# Side-chain replacements in a minibinder against Cas2

The surface that this 78-residue minibinder covered on its target, the CRISPR-associated endonuclease Cas2 from Coriobacteriales, was a largely nonpolar face of β-sheet bordered by loops and short helices. Every structure and outcome described here was computed, so all statements about binding are predictions and none is a measurement.

Target sequence: MRIVVMLRPTNRRGTKTEYTAYRKRLVTLGYSLVQPEVCIRAVPSRKTAARCLRDLEEHVPTTGSICAFCMTERQFAGVRYLVGGRDYQEERVGVRTMVEL

Starting binder: SEPGRAPLRPGELAYVFAVLMAAFERFAAIPRPTPRDVRDIMRRVRRKLAEGIPPERAQSAEDIAEGFEDHLFELAAS

Predicted structure:
Amino acid sequence: MRIVVMLRPTNRRGTKTEYTAYRKRLVTLGYSLVQPEVCIRAVPSRKTAARCLRDLEEHVPTTGSICAFCMTERQFAGVRYLVGGRDYQEERVGVRTMVEL
Amino acid sequence: SEPGRAPLRPGELAYVFAVLMAAFERFAAIPRPTPRDVRDIMRRVRRKLAEGIPPERAQSAEDIAEGFEDHLFELAAS
């Protein structure tokens, strides 16, 4: 099960600071920044997903838009991407071709 | 390998989520959205996805759209 959080800040003063803080909180909660306006988290069950979605309502930015929804692993299969050009396993000798979230 | 389910390219993934966010903003502007409103919005979404996602990856985009659509239906039912 994957939770997708989409973020659309406005151009109003102070909005970027609020969204930066909110993204940092999402990362602390276990979300990955797939793209600047998209955060994704793997969760073990639909029950866990429902709890996590409720937790997202805390400290929500005052402006802009935020949307969160769930995807199955089958629906997520097309979202695969390579993690940048850097291998997080830099201490190992090897070749990195593809990293799944 | 299923037809149309090649992995989305990064730019295509960004496009899919941009379309879905625009769809959500349209949905959120409706005071009392109905299942018919969801169907109308998702018809527009699918038209936009067809413009920007090639056939070999179209089903990968559709899989994401289906998860989003289910969410909108849940919101309209509450």
């Amino acid at each position: 099960m994957r939770i997708v959080v989409m973020l659309r800040p406005t151009n109003r003063r102070g909005t970027k600071t609020e969204y930066t803080a909110y993204r940092k909180r999402l990362v602390t909660l276990g979300y990955s920044l797939v793209q600047p306006e998209v955060c994704i988290r793997a969760v073990p069950s639909r029950k866990t997903a429902a709890r996590c979605l409720r937790d997202l309502e805390e400290h929500v930015p005052t402006t802009g838009s935020i949307c969160a929804f769930c995807m199955t692993e089958r629906q997520f299969a097309g979202v695969r991407y390579l993690v940048g050009g850097r291998d997080y396993q830099e201490e190992r000798v090897g070749v990195r071709t593809m990293v799944e979230l | 390998s299923e037809p149309g389910r090649a992995p989305l390219r990064p730019g295509e993934l960004a496009y899919v989520f941009a379309v879905l966010m625009a769809a959500f903003e349209r949905f959120a502007a409706i005071p009392r959205p109905t299942p018919r409103d969801v169907r109308d919005i998702m018809r527009r979404v699918r038209r936009k996805l067809a413009e920007g996602i090639p056939p070999e990856r179209a089903q990968s985009a559709e899989d994401i759209a289906e998860g989003f659509e289910d969410h909108l239906f849940e919101l309209a039912a509450s």

In the starting model, the binder's helix 1 lay across target Val4, Met6, Arg8 and Cys67, while helix 3 met target Phe69, Met71 and Gln75. The binder's N-terminal loop ran past target Arg74 and Gly78. Each variant was built on the best design so far, the incumbent, and compared with it. Replacements always refer to the binder.

## The N-terminal loop and the neighboring helices

Consider p.Pro7Phe. Relative to the incumbent, predicted affinity was neither raised nor lowered. Pro7 had only grazed target Gly78, whereas the larger phenylalanine lay against Gly78, Val79 and Arg80. Binder Glu25 also gained a hydrogen bond to target Ser65. These added contacts brought no clear benefit, and the starting design stayed in place.

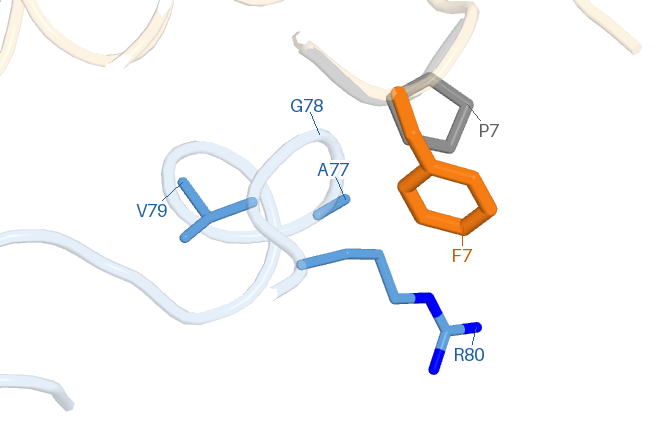
The p.Pro7Phe replacement beside target Gly78, Val79 and Arg80, with the old side chain gray, the new one orange and target residues blue. Here and below, any dashes link polar atoms that lie close in one sampled model; only those that persist from model to model count as bonds in the text.

For predicted binding, p.Pro10Asn + p.Ala14Gly + p.Phe17Ile + p.Ile64Thr was very harmful. The variant could not be placed reliably on the target. Previously, the backbone of Pro10 had hydrogen-bonded to target Gln35, which Ala14 brushed. Phe17 had rested on target Val4, Met6 and Val38, and Ile64 on Met71 and Val79. Shrinking both hydrophobic side chains plausibly left gaps, and glycine may have loosened helix 1, but the four effects could not be separated.

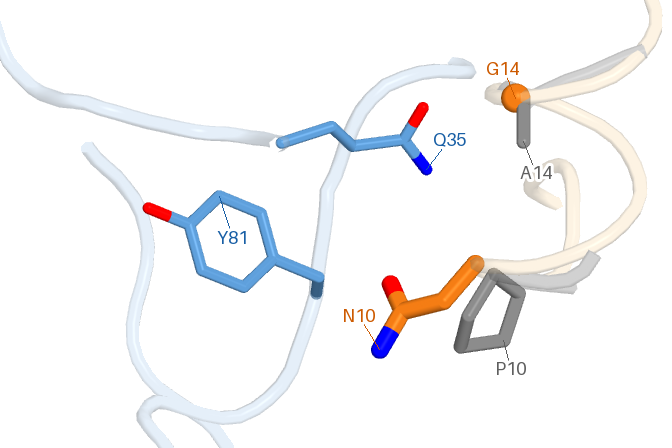
The p.Pro10Asn and p.Ala14Gly replacements near target Gln35 and Tyr81, laid onto the earlier pose.

Relative to the incumbent, p.Arg5Asp + p.Ala22Asp + p.His71Glu greatly weakened the modelled association. No trustworthy pose emerged. Asp5 might have relieved the like-charge pairing of Arg5 with target Arg74, and Ala22 had made only slight contact with target Arg8. His71, however, had hydrogen-bonded to the backbone of target Ala68 and leaned on Phe69. Glutamate has no ring and normally cannot donate a hydrogen bond, making it a plausible but unproven cause.

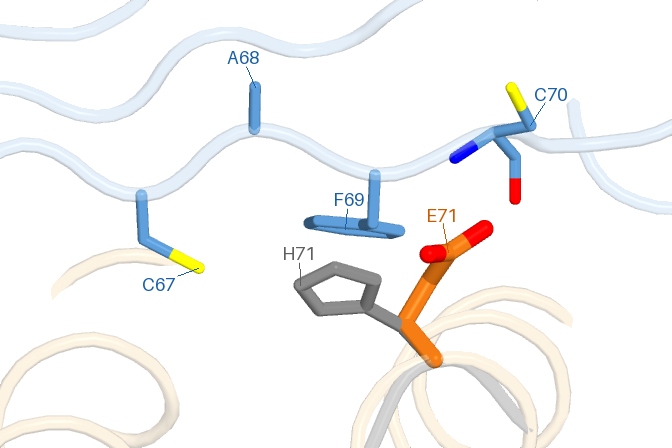
The p.His71Glu replacement beside target Ala68 and Phe69, laid onto the earlier pose.

## Helix 3 against the sheet

In silico, p.Leu8Tyr + p.Asp63Thr + p.Phe68Tyr sharply lowered affinity. The binder's position became uncertain. Leu8 had formed a backbone-to-backbone hydrogen bond with target Gly78, Asp63 had lain against Gln75, and Phe68 had covered Met6 and Phe69. Tyrosine at 68 may have pushed a hydroxyl into nonpolar surroundings, although either accompanying replacement could have contributed.

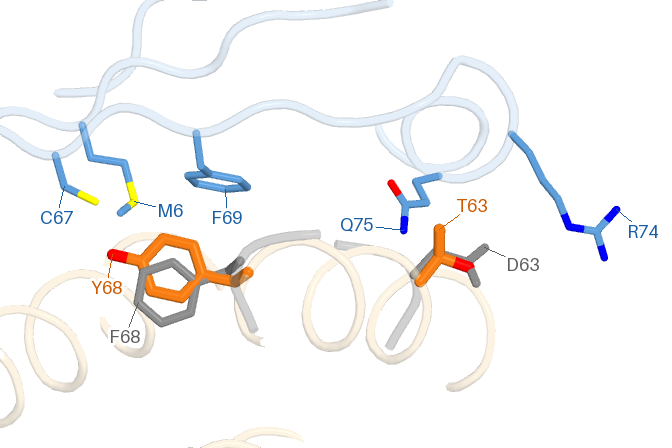
The p.Phe68Tyr and p.Asp63Thr replacements near target Met6, Phe69 and Gln75, laid onto the earlier pose.

Compared with the incumbent, p.Gly67Met produced much looser predicted binding. Gly67 had sat in light contact with target Phe69, Cys70 and Gln75, and methionine left no dependable arrangement of the complex. Helix 3 passed close to the target here, so a long side chain probably lacked room.

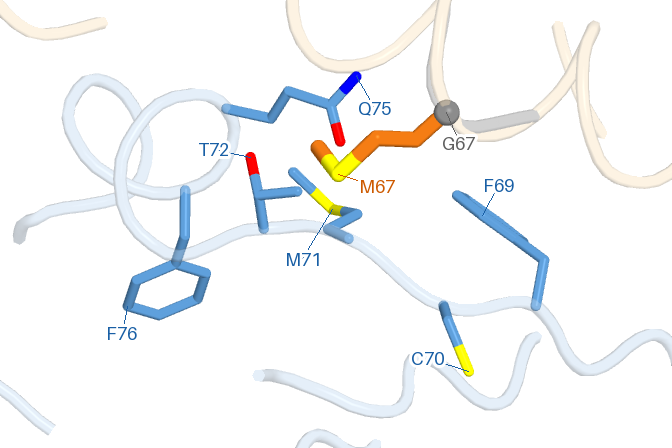
The p.Gly67Met replacement among target Phe69, Cys70, Met71 and Gln75, laid onto the earlier pose.

Consider p.Phe68Met. Predicted affinity fell far below the incumbent's. The phenylalanine's contacts with target Met6 and Phe69 gave way to an unresolved binding mode. Methionine is also hydrophobic, so this position seemed to need the broad, rigid shape of the ring as well. None of these variants displaced the starting design.

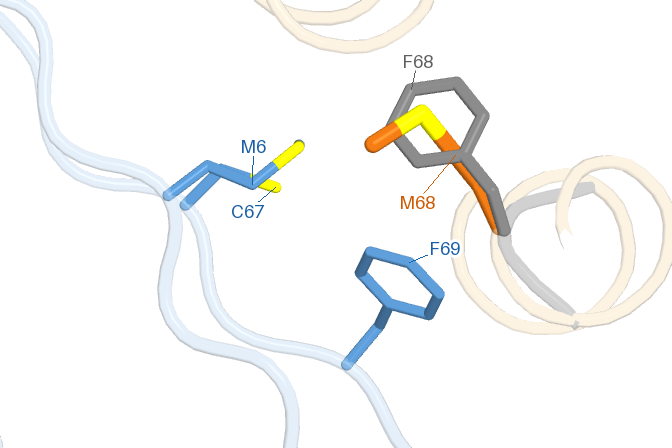
The p.Phe68Met replacement beside target Met6, Cys67 and Phe69, laid onto the earlier pose.

## Helix 1 and the borders of the site

For predicted binding, p.Pro7Phe + p.Ala18Arg + p.Gln59Arg was beneficial. Phe7 again covered target Gly78, Val79 and Arg80. Where Ala18 had merely skimmed target Arg8, the long arginine reached Thr97. Position 59 made no lasting contact before or after. Elsewhere, binder Met21 gained contact with target Ile66, Val45 met target Leu101, and Glu25 hydrogen-bonded to Ser65. Since Phe7 alone had made no difference, the gain presumably needed at least one arginine, with Arg18 the likelier candidate. This variant became the incumbent.

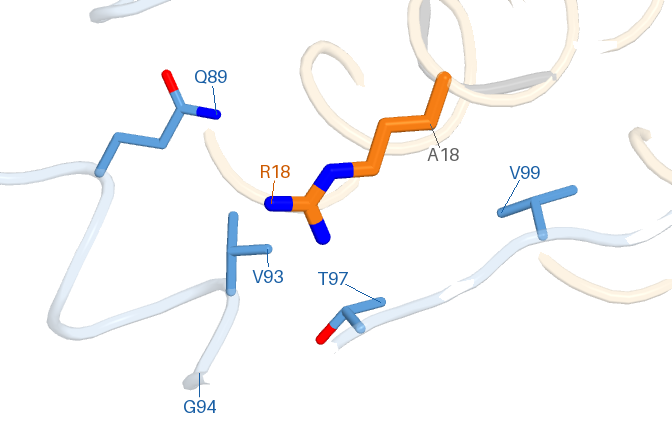
The p.Ala18Arg replacement near target Val93, Thr97 and Val99, with the old binder laid onto the new pose.

Relative to the new incumbent, p.Glu25Arg severely weakened the predicted association. Glu25 had rested against target Arg8, formed a salt bridge with it and hydrogen-bonded to Ser65. The variant had no credible pose, probably because reversing the charge turned attraction to Arg8 into repulsion.

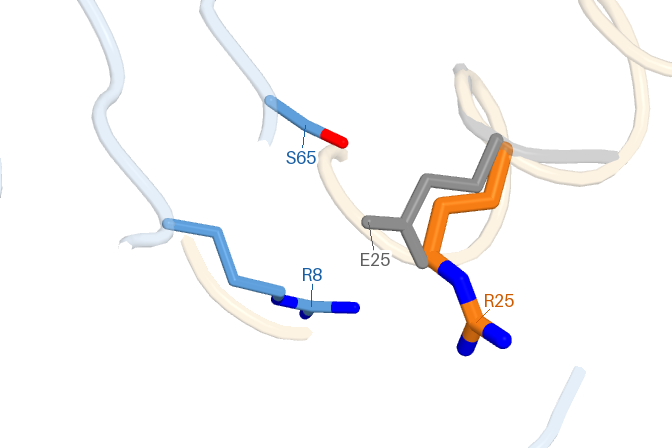
The p.Glu25Arg replacement facing target Arg8 and Ser65, laid onto the earlier pose.

In silico, p.Gly11Ala + p.Ser60Gln + p.Ile64Thr lowered affinity by a wide margin. The complex could no longer be modelled with confidence. Gly11 had lacked a consistent partner and Ser60 had only brushed target Gly78, whereas Ile64 had fitted against Met71 and Val79. The smaller, more polar Thr64 had now appeared in two poor variants, which made it a suspect without isolating it.

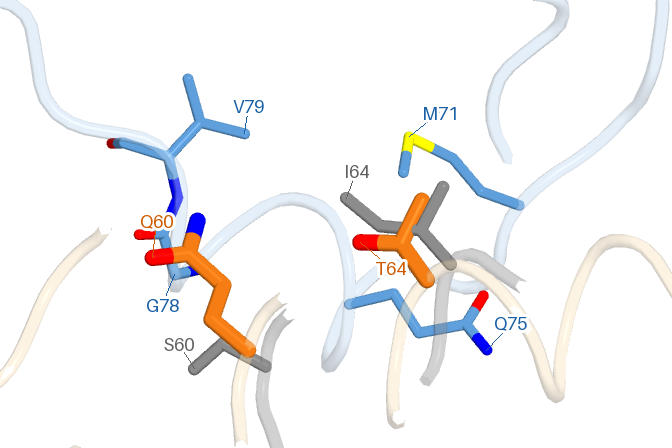
The p.Ile64Thr and p.Ser60Gln replacements near target Met71, Gln75, Gly78 and Val79.

Compared with the incumbent, p.Ala28Arg produced tighter predicted binding. Ala28 had made no persistent contact, but arginine was long enough to hydrogen-bond to target Ser65, the likely source of the gain. Arginine thus fared differently at two positions one helical turn apart: at 25 it had removed a partner of target Arg8, while at 28 it added a bond. Arg28 was carried forward.

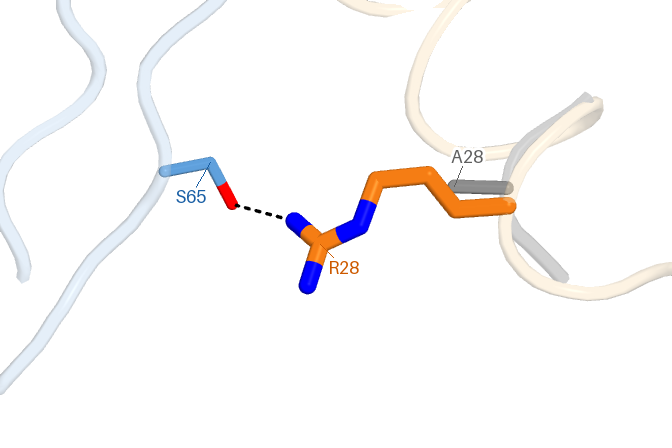
The p.Ala28Arg replacement beside target Ser65.

Consider p.Glu2Asp + p.Pro10Thr + p.Val19Gln. Predicted affinity stayed about level with the incumbent's. The shorter Asp2 lost the salt bridge to target Arg74, and Gln19 gave up valine's faint contacts with target Val99 and Leu101. Thr10 kept the hydrogen bond to Gln35, which used the binder's backbone and so did not require proline. The lost contacts appeared dispensable, unless opposing effects cancelled. The incumbent was retained.

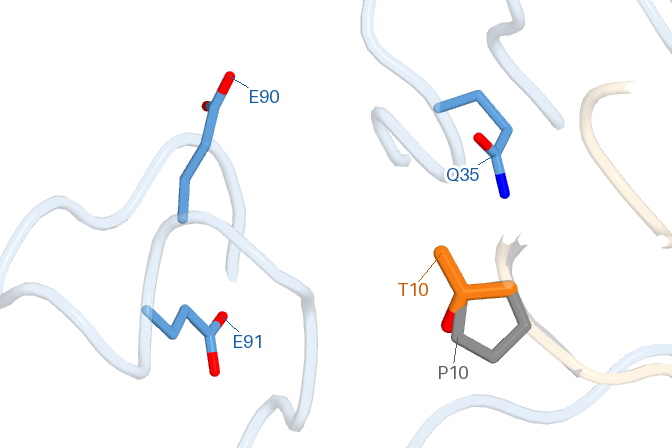
The p.Pro10Thr replacement near target Gln35, Glu90 and Glu91.

For predicted binding, p.Asp70Asn was inconsequential. Both acid and amide only skirted target Gln75, suggesting that the charge mattered little here. Elsewhere, binder Pro10 gained contact with target Glu91 and Glu25 no longer lay against target Arg8. The replacement was not kept at this stage.

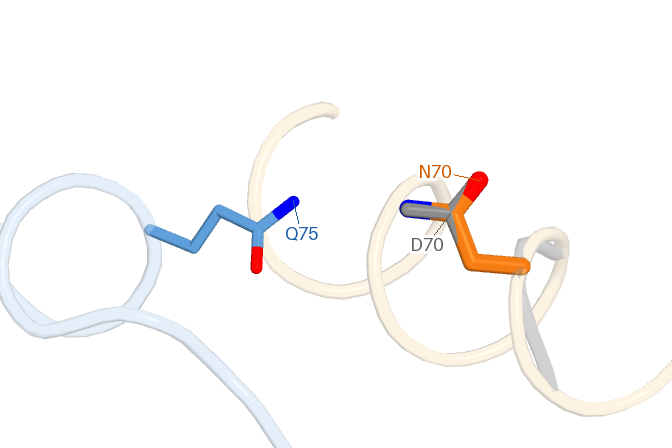
The p.Asp70Asn replacement beside target Gln75.

## The nonpolar contacts

Relative to the incumbent, p.Phe17Leu greatly weakened the computed association. Phenylalanine had spanned target Val4, Met6 and Val38, and with leucine the binder found no convincing placement. A smaller aliphatic side chain probably could not fill this patch, which would also fit the earlier variant containing Ile17.

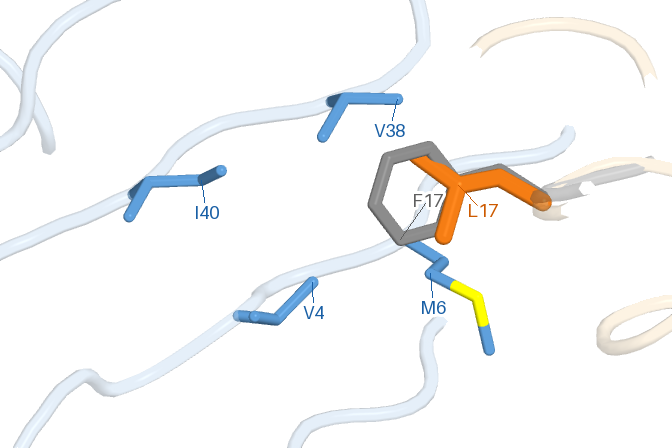
The p.Phe17Leu replacement over target Val4, Met6, Val38 and Ile40.

In silico, p.Glu2Arg + p.Phe7Leu + p.Ala14Pro lowered affinity steeply. This variant still had a defined pose. Arg2 lost the salt bridge to target Arg74, and Leu7 touched Gly78 without reaching Val79 or Arg80. Pro14 pressed more closely on target Gln35 than alanine had, but binder Pro10 lost its hydrogen bond to that residue, and Met21 lost target Ile66. Proline may have distorted helix 1, though it was not tested separately.

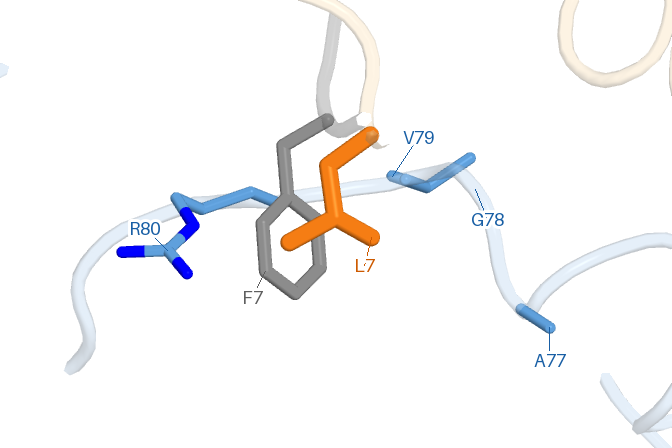
The p.Phe7Leu replacement beside target Gly78, Val79 and Arg80.

Compared with the incumbent, p.Ile64Ala produced far looser predicted binding. Alanine was presumably too short to replace isoleucine against target Met71 and Val79, and no reliable complex resulted. This single replacement supported the suspicion raised by both Thr64 variants, that the position needed nonpolar bulk. The incumbent remained the design that had added Arg28.

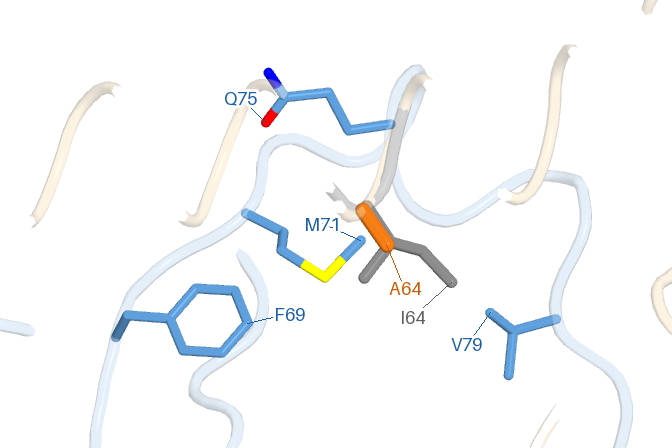
The p.Ile64Ala replacement near target Met71 and Val79, laid onto the earlier pose.

## The groove by Phe69 and the outer rim

Consider p.Glu2Pro + p.Pro35Arg + p.Gly67Ala + p.Asp70Asn. Relative to the incumbent, predicted affinity was raised. Pro2 gave up the salt bridge to target Arg74, position 35 still had no regular partner, and Asn70 drifted out of its slight contact with Gln75. Ala67 settled against target Phe69 and Met71, turning glycine's glancing contact into closer packing. Its methyl group may have filled a small hollow while stabilizing helix 3, although no variant isolated that effect. All four replacements entered the incumbent.

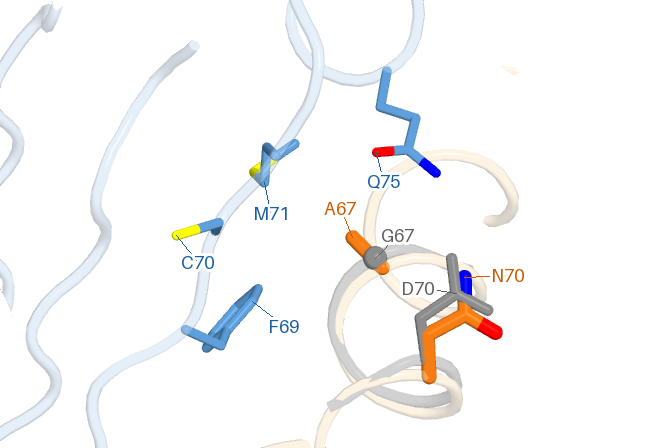
The p.Gly67Ala and p.Asp70Asn replacements near target Phe69, Met71 and Gln75.

For predicted binding, p.Ala67Thr was strongly harmful. The fit of alanine against target Phe69 and Met71 was replaced by an uncertain pose. Threonine is branched, polar and less suited to helices. Together with the methionine result, this suggested space for little more than a methyl group.

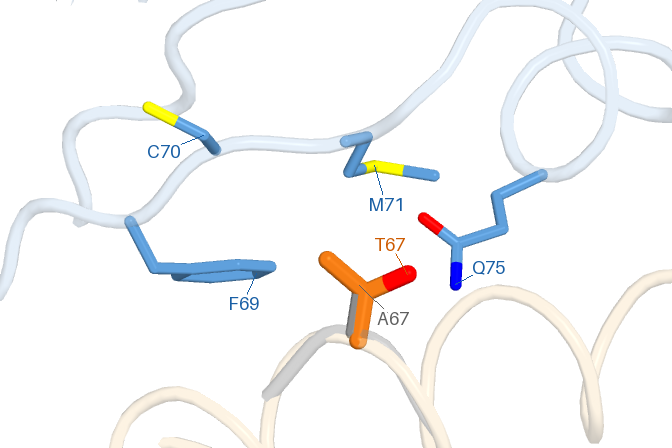
The p.Ala67Thr replacement beside target Phe69 and Met71, laid onto the earlier pose.

Relative to the incumbent, p.Ala22Leu + p.Glu66Arg + p.Ala67Val greatly weakened the predicted association. Again the binder could not be positioned with confidence. Ala22 had lightly touched target Arg8, Val99 and Leu101, and Glu66 had grazed Gln75. Valine resembles threonine in shape, so crowding against target Phe69 and Met71 was a consistent explanation, though the other replacements could have added to the loss.

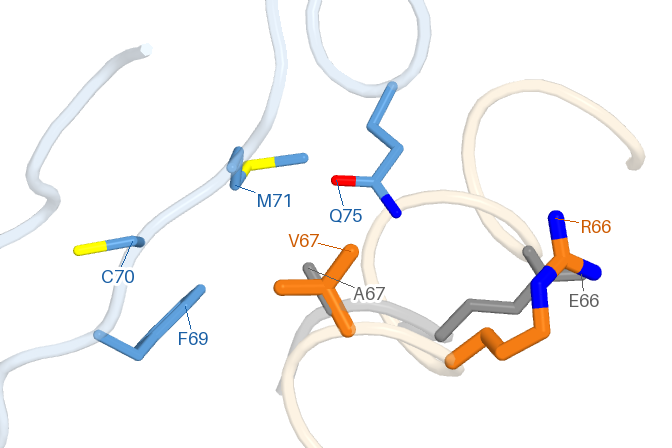
The p.Ala67Val and p.Glu66Arg replacements near target Phe69, Met71 and Gln75, laid onto the earlier pose.

In silico, p.Glu12Asp left affinity essentially unaltered. The shorter acid lost glutamate's marginal contact with target Arg96, and binder Phe7 slipped away from target Val79. Neither contact appeared decisive, and the incumbent stood.

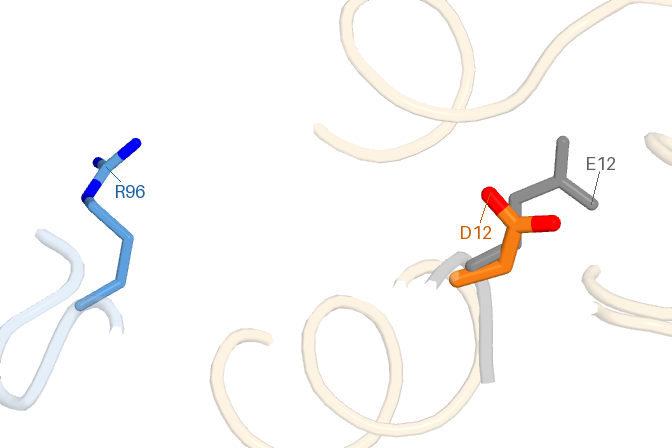
The p.Glu12Asp replacement near target Arg96.

## The whole interface

The best design carried p.Glu2Pro + p.Pro7Phe + p.Ala18Arg + p.Ala28Arg + p.Pro35Arg + p.Gln59Arg + p.Gly67Ala + p.Asp70Asn. It was predicted to bind far better than the start, with a confidently modelled interface.

Final binder: SPPGRAFLRPGELAYVFRVLMAAFERFRAIPRPTRRDVRDIMRRVRRKLAEGIPPERARSAEDIAEAFENHLFELAAS

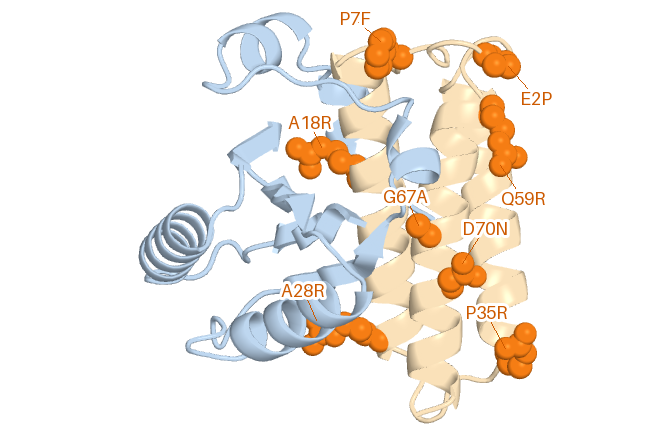
The whole final complex, with the target pale blue, the binder pale orange and side chains that differ from the start as orange spheres.

In this model, binder Arg18 formed a salt bridge with target Glu37 while lying against Thr97. The binder also engaged the target's C-terminal stretch, with Gly11 and Tyr15 at Arg96, and Arg26 and Arg44 at Leu101.

The predictions favored a closely fitted hydrophobic center. That meant phenylalanine at binder position 17 over target Val4, Met6 and Val38, phenylalanine at 68 over Met6 and Phe69, and a bulky nonpolar residue such as Ile64 against Met71 and Val79. Position 67 called for a very small side chain, with alanine present in the best design. Binder Leu13, Leu20, Met21 and Phe24 completed this surface but were never varied.

Around that center, the predictions favored an acid at binder position 25 near target Arg8 and Ser65, and arginine at 28 to reach Ser65. Arg18 and His71 also appeared worth keeping, although they were changed only in combinations. The salt bridge from position 2 and the charge at 70 seemed expendable. The changes to avoid were shrinking or reshaping the hydrophobic anchors, putting anything larger than alanine at 67, reversing the charge at 25 and, less certainly, placing proline at 14 within helix 1.